The target is a nucleoplasmin-like domain-containing protein from Trichomonas vaginalis, and the binder is a 126-residue nanobody (VHH).

Target sequence: METITIPYGKKVKVTVPSDSETTLTINGAAISVEKEIPTSGRVVIYLSSIQNGKAGPEIAIAPLTIGKAETCKLDYIFEPTNQFILSTKGDKIDVVVHTYLMNFEKPEIEILE

Starting nanobody: QVQLVESGGGLVQAGGSLRLSCAASGNFSGNNYWGWYRQTPGSQRELVATILIIPVISAGNTNYVDSVKGRFTISGDNAKNTVYLQMSSLKPEDTAVYYCNLEDLEVLPPDEYDYWGQGTQVTVSS

Backbone model:
């Protein structure tokens, strides 16, 4: 399992390894606890698939709200070589996304902007 | 403005079944995070079940509090802007006011994204 941090205000590009024999699954999201967490706030995680080098539309995929729902169960599946961008909108809160690949494989992660 | 109307509550014997409905009306997107919560007097509302509906990617992820897993099922009918909570094998501990919640995923703070119904009473007798 690999945890991807999405800092507030940043976009994170994820690439599934080309030599992967399995899919990458996004299986959860949570508010990051690595920094001080505000007492309230909401952030929404967005996903944009990349095809032919172009990012598609940003789609809201997970809401996280301090004090209400600080984790979210997900089940999004990506094939080898797939690329996508994770980002957030809302309050100034960092989030983490949990991914799974078999055989100790790891996605390529690039923080943009 | 969004309105949520719950229905289907009532009195039922332990071991019985009820189906709650929550119908939404008003101006909201099709990308929504729905929930059922319940509350007893003197306690905070607790999450019961959620469903994440994002039609463009065919999302329908569900989640449940441990105490209702295997007994309750949340489902949605996006054409009717309605979610359901099918409750079976009901126990007296399930007695509560059940509230429907809708979060519009395309609305961000500080705008209002979070809507609640007025609740429906479920009473499970021994």
């Amino acid at each position: 399992m690999e945890t991807i941090t999405i800092p507030y205000g940043k976009k994170v590009k994820v690439t599934v390894p080309s030599d992967s024999e399995t899919t990458l699954t996004i299986n959860g999201a949570a508010i990051s606890v690595e920094k001080e967490i505000p007492t309230s706030g909401r952030v929404v995680i967005y996903l944009s698939s990349i095809q032919n080098g172009k990012a598609g539309p940003e789609i809201a995929i997970a809401p996280l709200t301090i004090g209400k729902a600080e984790t979210c169960k997900l089940d999004y599946i990506f094939e080898p070589t797939n690329q996508f961008i994770l980002s957030t909108k809302g309050d100034k809160i960092d989030v983490v996304v949990h991914t799974y690949l078999m055989n100790f494989e790891k996605p390529e992660i690039e923080i943009l902007e | 403005q969004v309105q949520l109307v719950e229905s289907g509550g009532g009195l039922v014997q332990a071991g019985g079944s009820l189906r709650l409905s929550c119908a939404a009306s008003g101006n909201f997107s099709g990308n929504n995070y729905w929930g059922w919560y319940r509350q007893t007097p003197g306690s905070q509302r607790e999450l019961v079940a959620t469903i994440l509906i994002i039609p463009v990617i065919s999302a329908g992820n569900t989640n449940y509090v441990d105490s209702v897993k295997g007994r309750f099922t949340i489902s949605g009918d996006n054409a009717k802007n309605t979610v359901y909570l099918q409750m079976s094998s009901l126990k007296p501990e399930d007695t509560a006011v059940y509230y429907c919640n809708l979060e519009d995923l395309e609305v961000l703070p500080p705008d209002e994204y979070d809507y609640w119904g007025q609740g429906t009473q479920v009473t499970v007798s021994s």

The site combines hydrophobic target strand residues, including V44, I59, A60, I61 and P63, with charged ones, including R42, K68 and K89. Nanobody numbering is sequential, not Kabat or IMGT. Every structure and outcome here is computed, and no affinity is measured. Each design is compared with the template, the best sequence up to that point.

## Design 1

Binder P109, in CDR3, rests against target R42 and D91. Is P109T predicted to strengthen or weaken binding?

Prediction: It strengthens binding, and P109T joins the template. Threonine makes no lasting target contact, so contacts do not explain the gain. Removing the rigid proline may let the loop settle better.

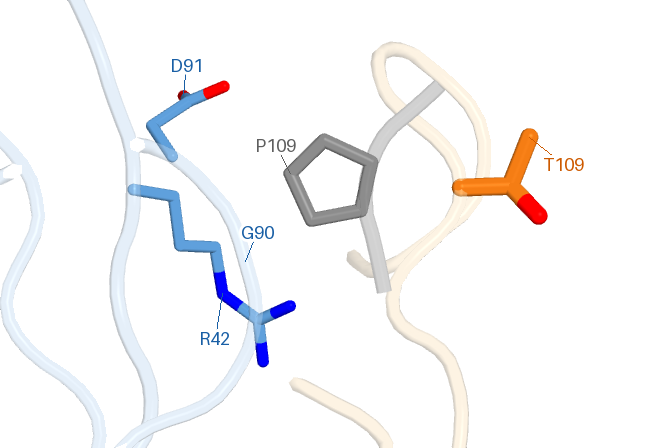
P109T near target R42, G90 and D91, with the old side chain gray, the new one orange and target residues blue. In every panel, a dashed line is a polar contact in that particular model; the text goes by what most predictions agree on, which may be fewer bonds.

## Design 2

Suppose Y113K replaces the CDR3 tyrosine lying against target R42. Would the nanobody become a poorer binder?

Prediction: Yes, a much poorer one, with no reliable docked structure. Lysine probably loses a favorable ring–arginine interaction while adding positive charge to a positive patch.

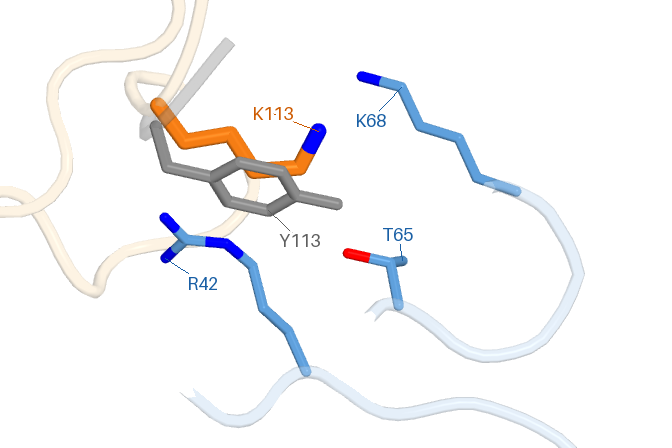
Y113K with target R42, T65 and K68.

## Design 3

Binder N101, in CDR3, hydrogen-bonds to target K68. If N101E is introduced, does predicted binding go down?

Prediction: Yes, it drops. Glutamate forms a salt bridge with K68, but binder I54, V56 and L108 lose contact with target I61, I59 and V44, respectively. The longer side chain may shift the nanobody away from these hydrophobic partners.

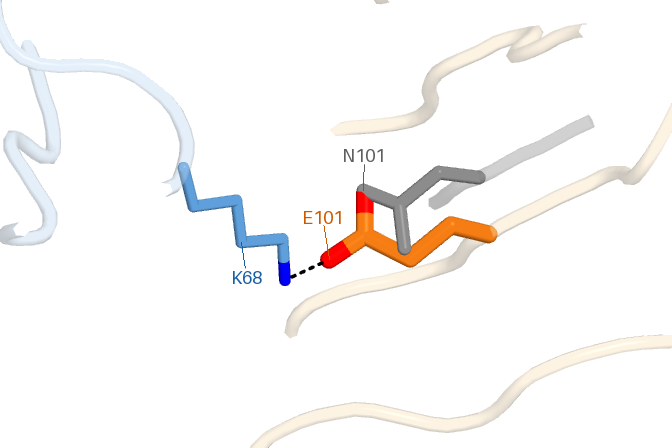
N101E with target K68.

## Design 4

Binder L52, in CDR2, only grazes target I61, P63, L74 and Y76. Would L52V disrupt modelled binding?

Prediction: Yes, binding is weakened. Valine brushes only I61, suggesting that leucine's extra reach helps cover this hydrophobic surface.

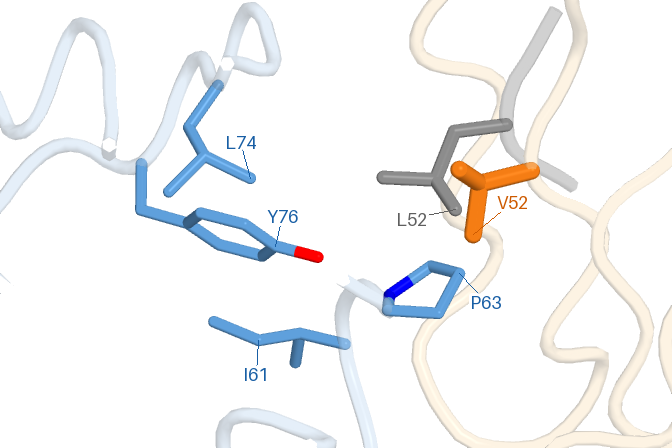
L52V with target I61, P63, L74 and Y76.

## Design 5

Binder Y33 (CDR1) and L105 (CDR3) touch target P63, I57 (CDR2) touches Y76, and Y113 touches R42. Are Y33V, I57F, L105I and Y113Q together predicted to strengthen or weaken binding?

Prediction: They weaken it greatly, leaving the binding mode uncertain. Losing the ring at 113 is a plausible cause, given design 2, but it is not isolated here.

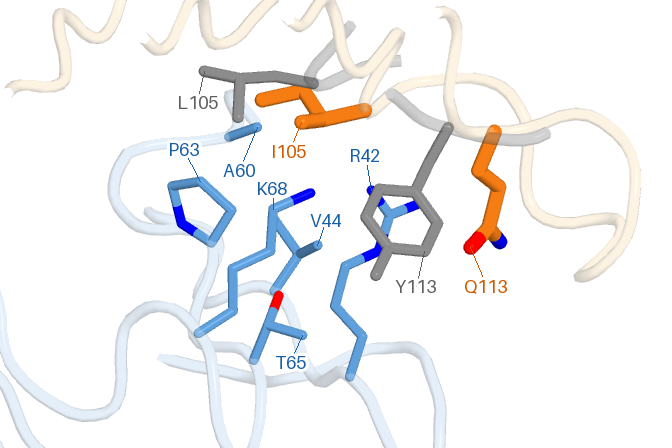
L105I and Y113Q with target R42, V44, A60, P63, T65 and K68.

## Design 6

Suppose N101Q lengthens the binder amide that hydrogen-bonds to target K68. Would this make a poorer binder?

Prediction: Yes, far poorer, and no dependable complex emerges. Glutamine and glutamate both exceed asparagine by one carbon, so length may be the shared problem, partly offset in glutamate by its charge.

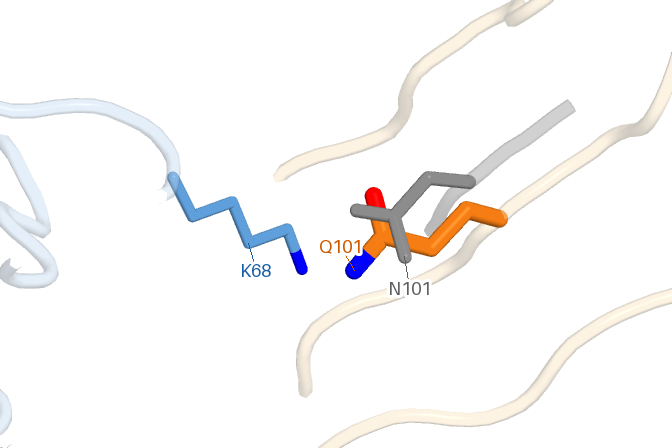
N101Q with target K68.

## Design 7

Binder L108, in CDR3, sits against target V44 and K89. With L108T, does predicted binding go down?

Prediction: Yes, it drops sharply. Threonine only skims R42, Y46 and K89, although binder I54 gains contact with target I59. A small polar side chain seems unable to cover V44 and the aliphatic stem of K89.

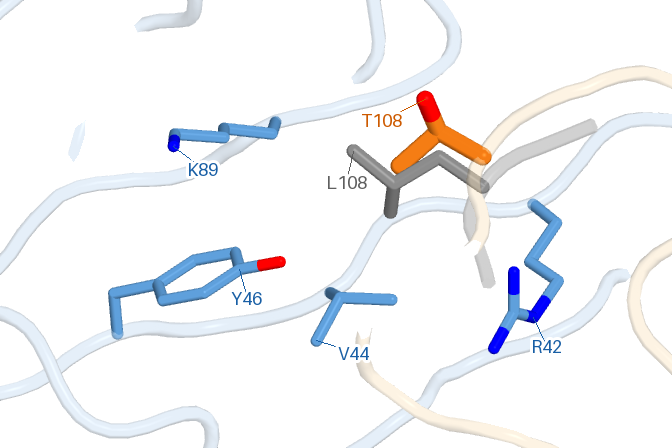
L108T with target R42, V44, Y46 and K89.

## Design 8

Binder Y33 leans on target P63. Would Y33V alone disrupt modelled binding?

Prediction: No, binding looks undisturbed, and the template keeps tyrosine. Valine still meets P63, so this contact apparently needs no aromatic ring in this template.

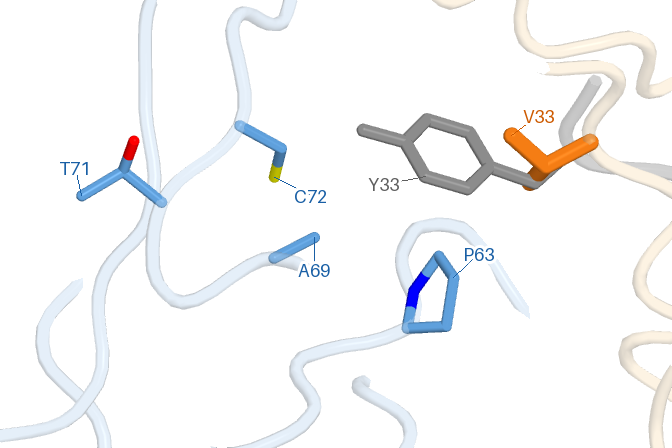
Y33V with target P63, A69, T71 and C72.

## Design 9

Binder Y113 lies along target R42. Is Y113L predicted to strengthen or weaken binding?

Prediction: It weakens binding severely, and the nanobody cannot be placed with confidence. Since uncharged leucine fares badly too, the flat aromatic face probably matters more than hydrophobicity alone.

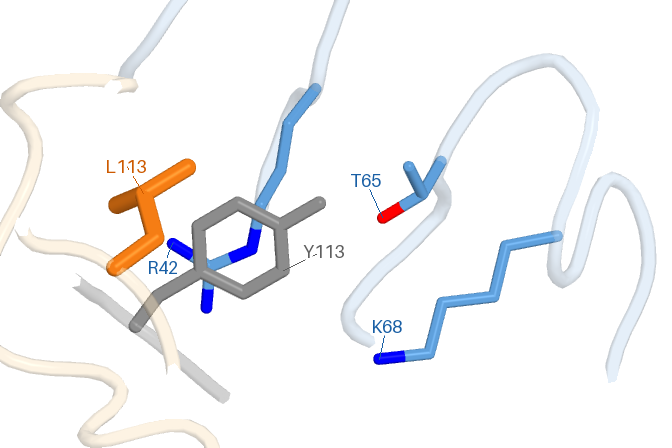
Y113L with target R42, T65 and K68.

## Design 10

Suppose L108F puts a ring where the binder's leucine meets target V44 and K89. Would the nanobody become a poorer binder?

Prediction: No, a better one, and L108F enters the template. Phenylalanine keeps both partners and reaches G90, probably filling this patch more completely. Elsewhere, binder Y33 gains target A62, and framework N63 hydrogen-bonds to the target's K73 backbone. Binder I54 moves from target I61 to I59, which binder V56 releases.

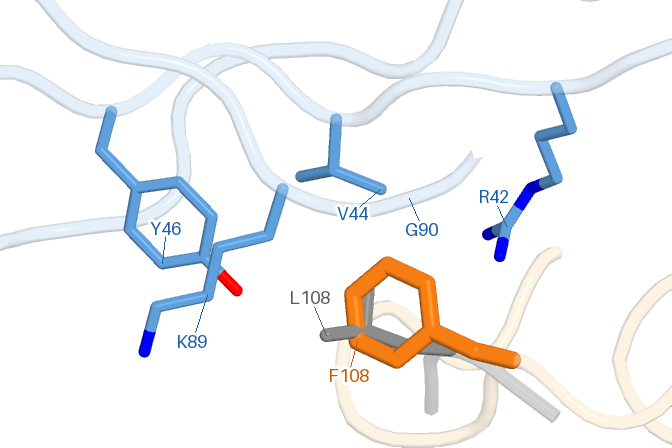
L108F with target R42, V44, Y46, K89 and G90.

## Design 11

Binder L52 now contacts target I61, I54 contacts I59, I57 grazes I59, and F108 covers V44, K89 and G90. With L52V, I54A, I57G and F108L, does predicted binding go down?

Prediction: Yes, steeply. V52 retains I61, but A54 and G57 make no steady contact, and L108 misses V44. Binder Y64 also loses a backbone hydrogen bond to target K73. The combined loss of hydrophobic bulk is a likely cause.

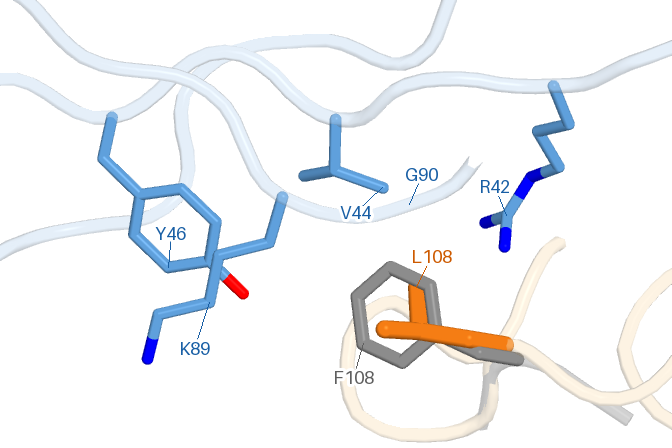
F108L with target R42, V44, Y46, K89 and G90.

## Design 12

Binder Y33 touches target A62 and P63, while L105 spans V44, A60 and P63. Binder F108 covers V44, K89 and G90, and D114, in CDR3, forms a salt bridge with K68. Would Y33R, L105V, F108Y and D114Y disrupt modelled binding?

Prediction: Yes, badly, with no trustworthy arrangement of the complex. Removing an acid and adding an arginine may suit this basic site poorly, though no single mutation can be blamed.

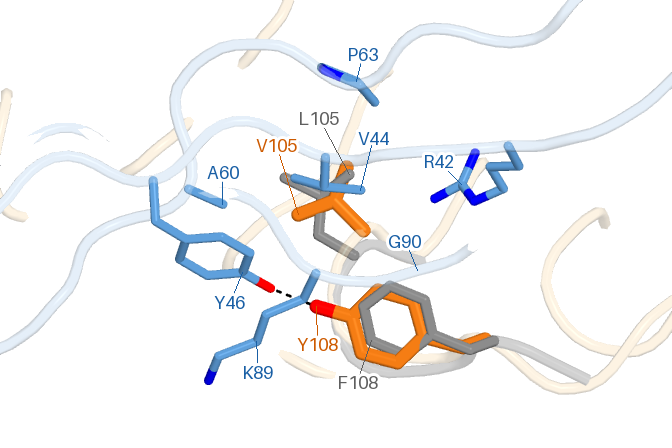
F108Y and L105V with target R42, V44, Y46, A60, P63, K89 and G90.

## Design 13

Binder I54 contacts target I59, which binder I57 grazes. In CDR3, E103 touches target P63 and forms salt bridges with R42 and K68, while V107 makes a backbone hydrogen bond to R42. Are I54N, I57L, E103H and V107N predicted to strengthen or weaken binding?

Prediction: They strengthen it, and all four join the template. H103 hydrogen-bonds to R42 and nestles against R42 and P63, and N107 keeps the backbone bond. N54 only brushes I59 and A60, and L57 has no steady contact, but binder V56 regains I59. Binder N101 and Y64 lose their hydrogen bonds to target K68 and K73. Histidine's fit may compensate for the lost salt bridges, but the credit belongs to the group.

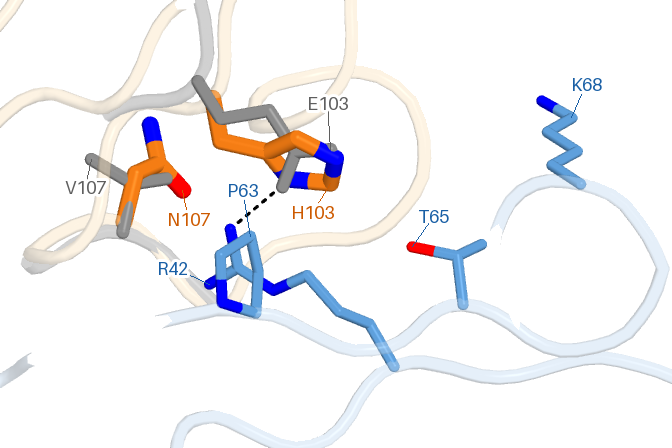
E103H and V107N with target R42, P63, T65 and K68.

## Design 14

Binder Y33 meets target A62 and P63, N107 makes a backbone bond to R42, F108 covers V44, K89 and G90, and D114 pairs with K68. Suppose Y33N, N107S, F108Y and D114S were present. Would this be a poorer binder?

Prediction: Yes, much poorer, with its placement unresolved. As in design 12, Y33 and D114 are replaced and 108 gains a hydroxyl, so their effects cannot be separated.

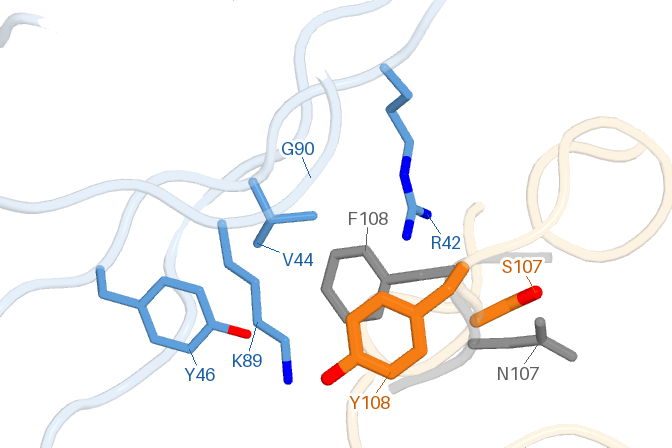
F108Y and N107S laid onto the template's pose, with target R42, V44, Y46, K89 and G90.

## Design 15

Binder Y33 rests on target A62 and P63. If Y33L is introduced, does predicted binding go down?

Prediction: Yes, it falls a long way. Leucine keeps only P63. CDR2 gains contacts with target P57, I59 and A60, but binder H103 loses its packing against R42, N107 its backbone bond to R42, and N63 its packing against K73. Valine was tolerated in an earlier template, so either leucine's shape or the changed surroundings may shift the nanobody.

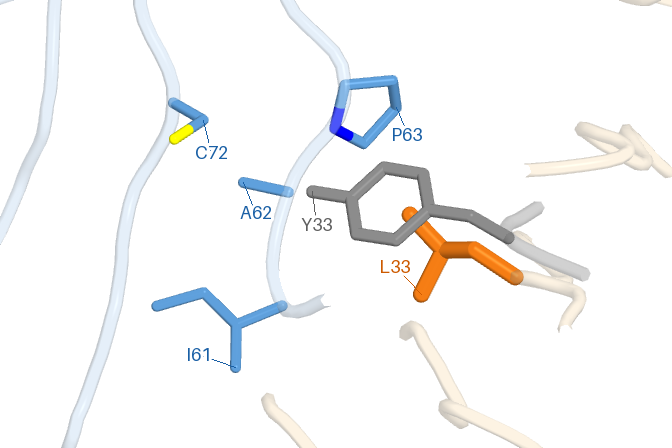
Y33L with target I61, A62, P63 and C72.

## Design 16

Binder D114 forms a salt bridge with target K68. Would D114A disrupt modelled binding?

Prediction: Yes, severely, and no convincing docking remains. With E103 already replaced, D114 is probably the main charge partner left for K68.

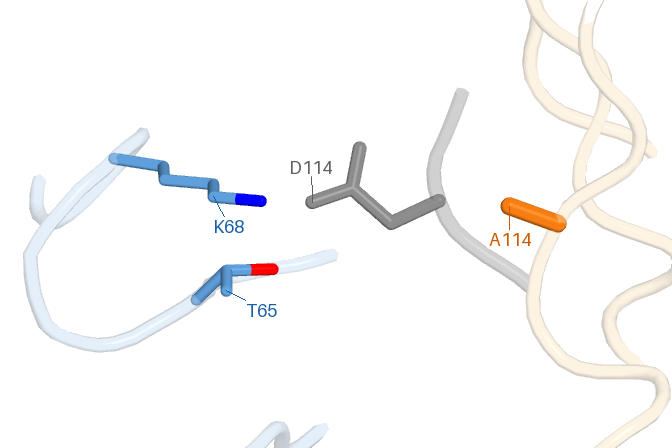
D114A with target T65 and K68.

## Design 17

Binder N31, in CDR1, grazes target A60, and N54 grazes I59 and A60. Binder H103 engages R42 and P63, and Y113 lies against R42. Are N31L, N54K, H103D and Y113W predicted to strengthen or weaken binding?

Prediction: They weaken it. L31 still just reaches A60, while K54 has no stable partner. D103 keeps P63 and forms salt bridges with R42 and K68, and W113 contacts R42 and T65. Binder N101 and W116 also pick up K68. These added contacts do not explain the decline.

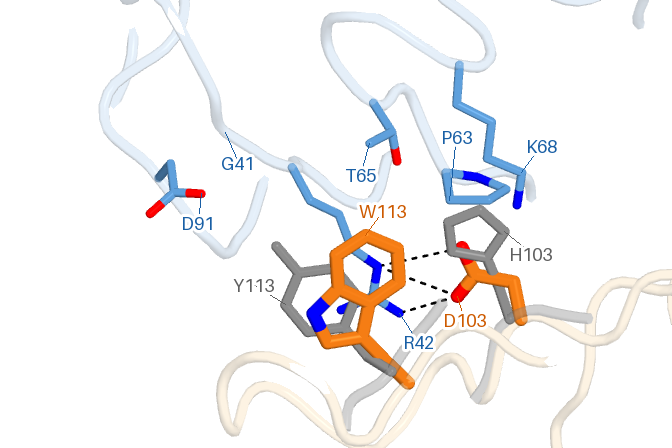
H103D and Y113W with target G41, R42, P63, T65, K68 and D91.

## What the predictions favor

Design 13 is the best overall, carrying I54N, I57L, E103H, V107N, L108F and P109T. Its interface is confidently modelled, and its predicted binding is far better than the starting nanobody's.

Final nanobody: QVQLVESGGGLVQAGGSLRLSCAASGNFSGNNYWGWYRQTPGSQRELVATILINPVLSAGNTNYVDSVKGRFTISGDNAKNTVYLQMSSLKPEDTAVYYCNLHDLENFTPDEYDYWGQGTQVTVSS

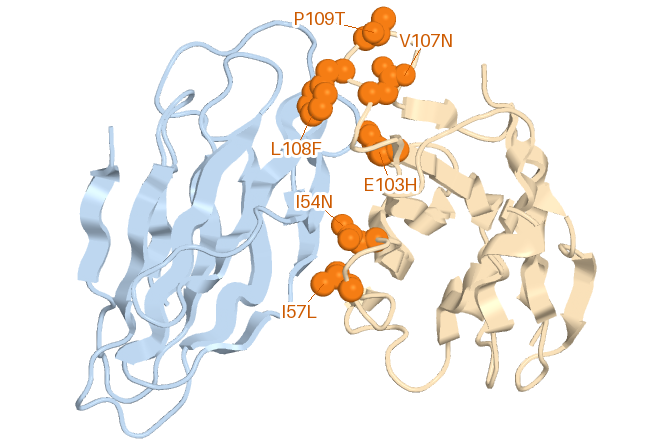
The final complex, with the target pale blue, the binder pale orange and side chains that differ from the start as orange spheres.

The predictions favor an interface carried mainly by CDR3: a large hydrophobic ring at 108 over target V44, K89 and G90, an aromatic at 113 against R42, and aspartate at 114 opposite K68. Binder H103 and the backbone bonds at 104 and 107 also hold R42, while L105 covers V44, A60 and P63, though none of these is tested alone. Outside CDR3, the models favor keeping Y33 over target A62 and P63, and L52 against I61.

They disfavor longer side chains at 101, threonine at 108, non-aromatic residues at 113, leucine at 33, shortening L52 and removing the charge at 114. Despite the site's positive charge, extra salt bridges do not by themselves ensure better predicted binding.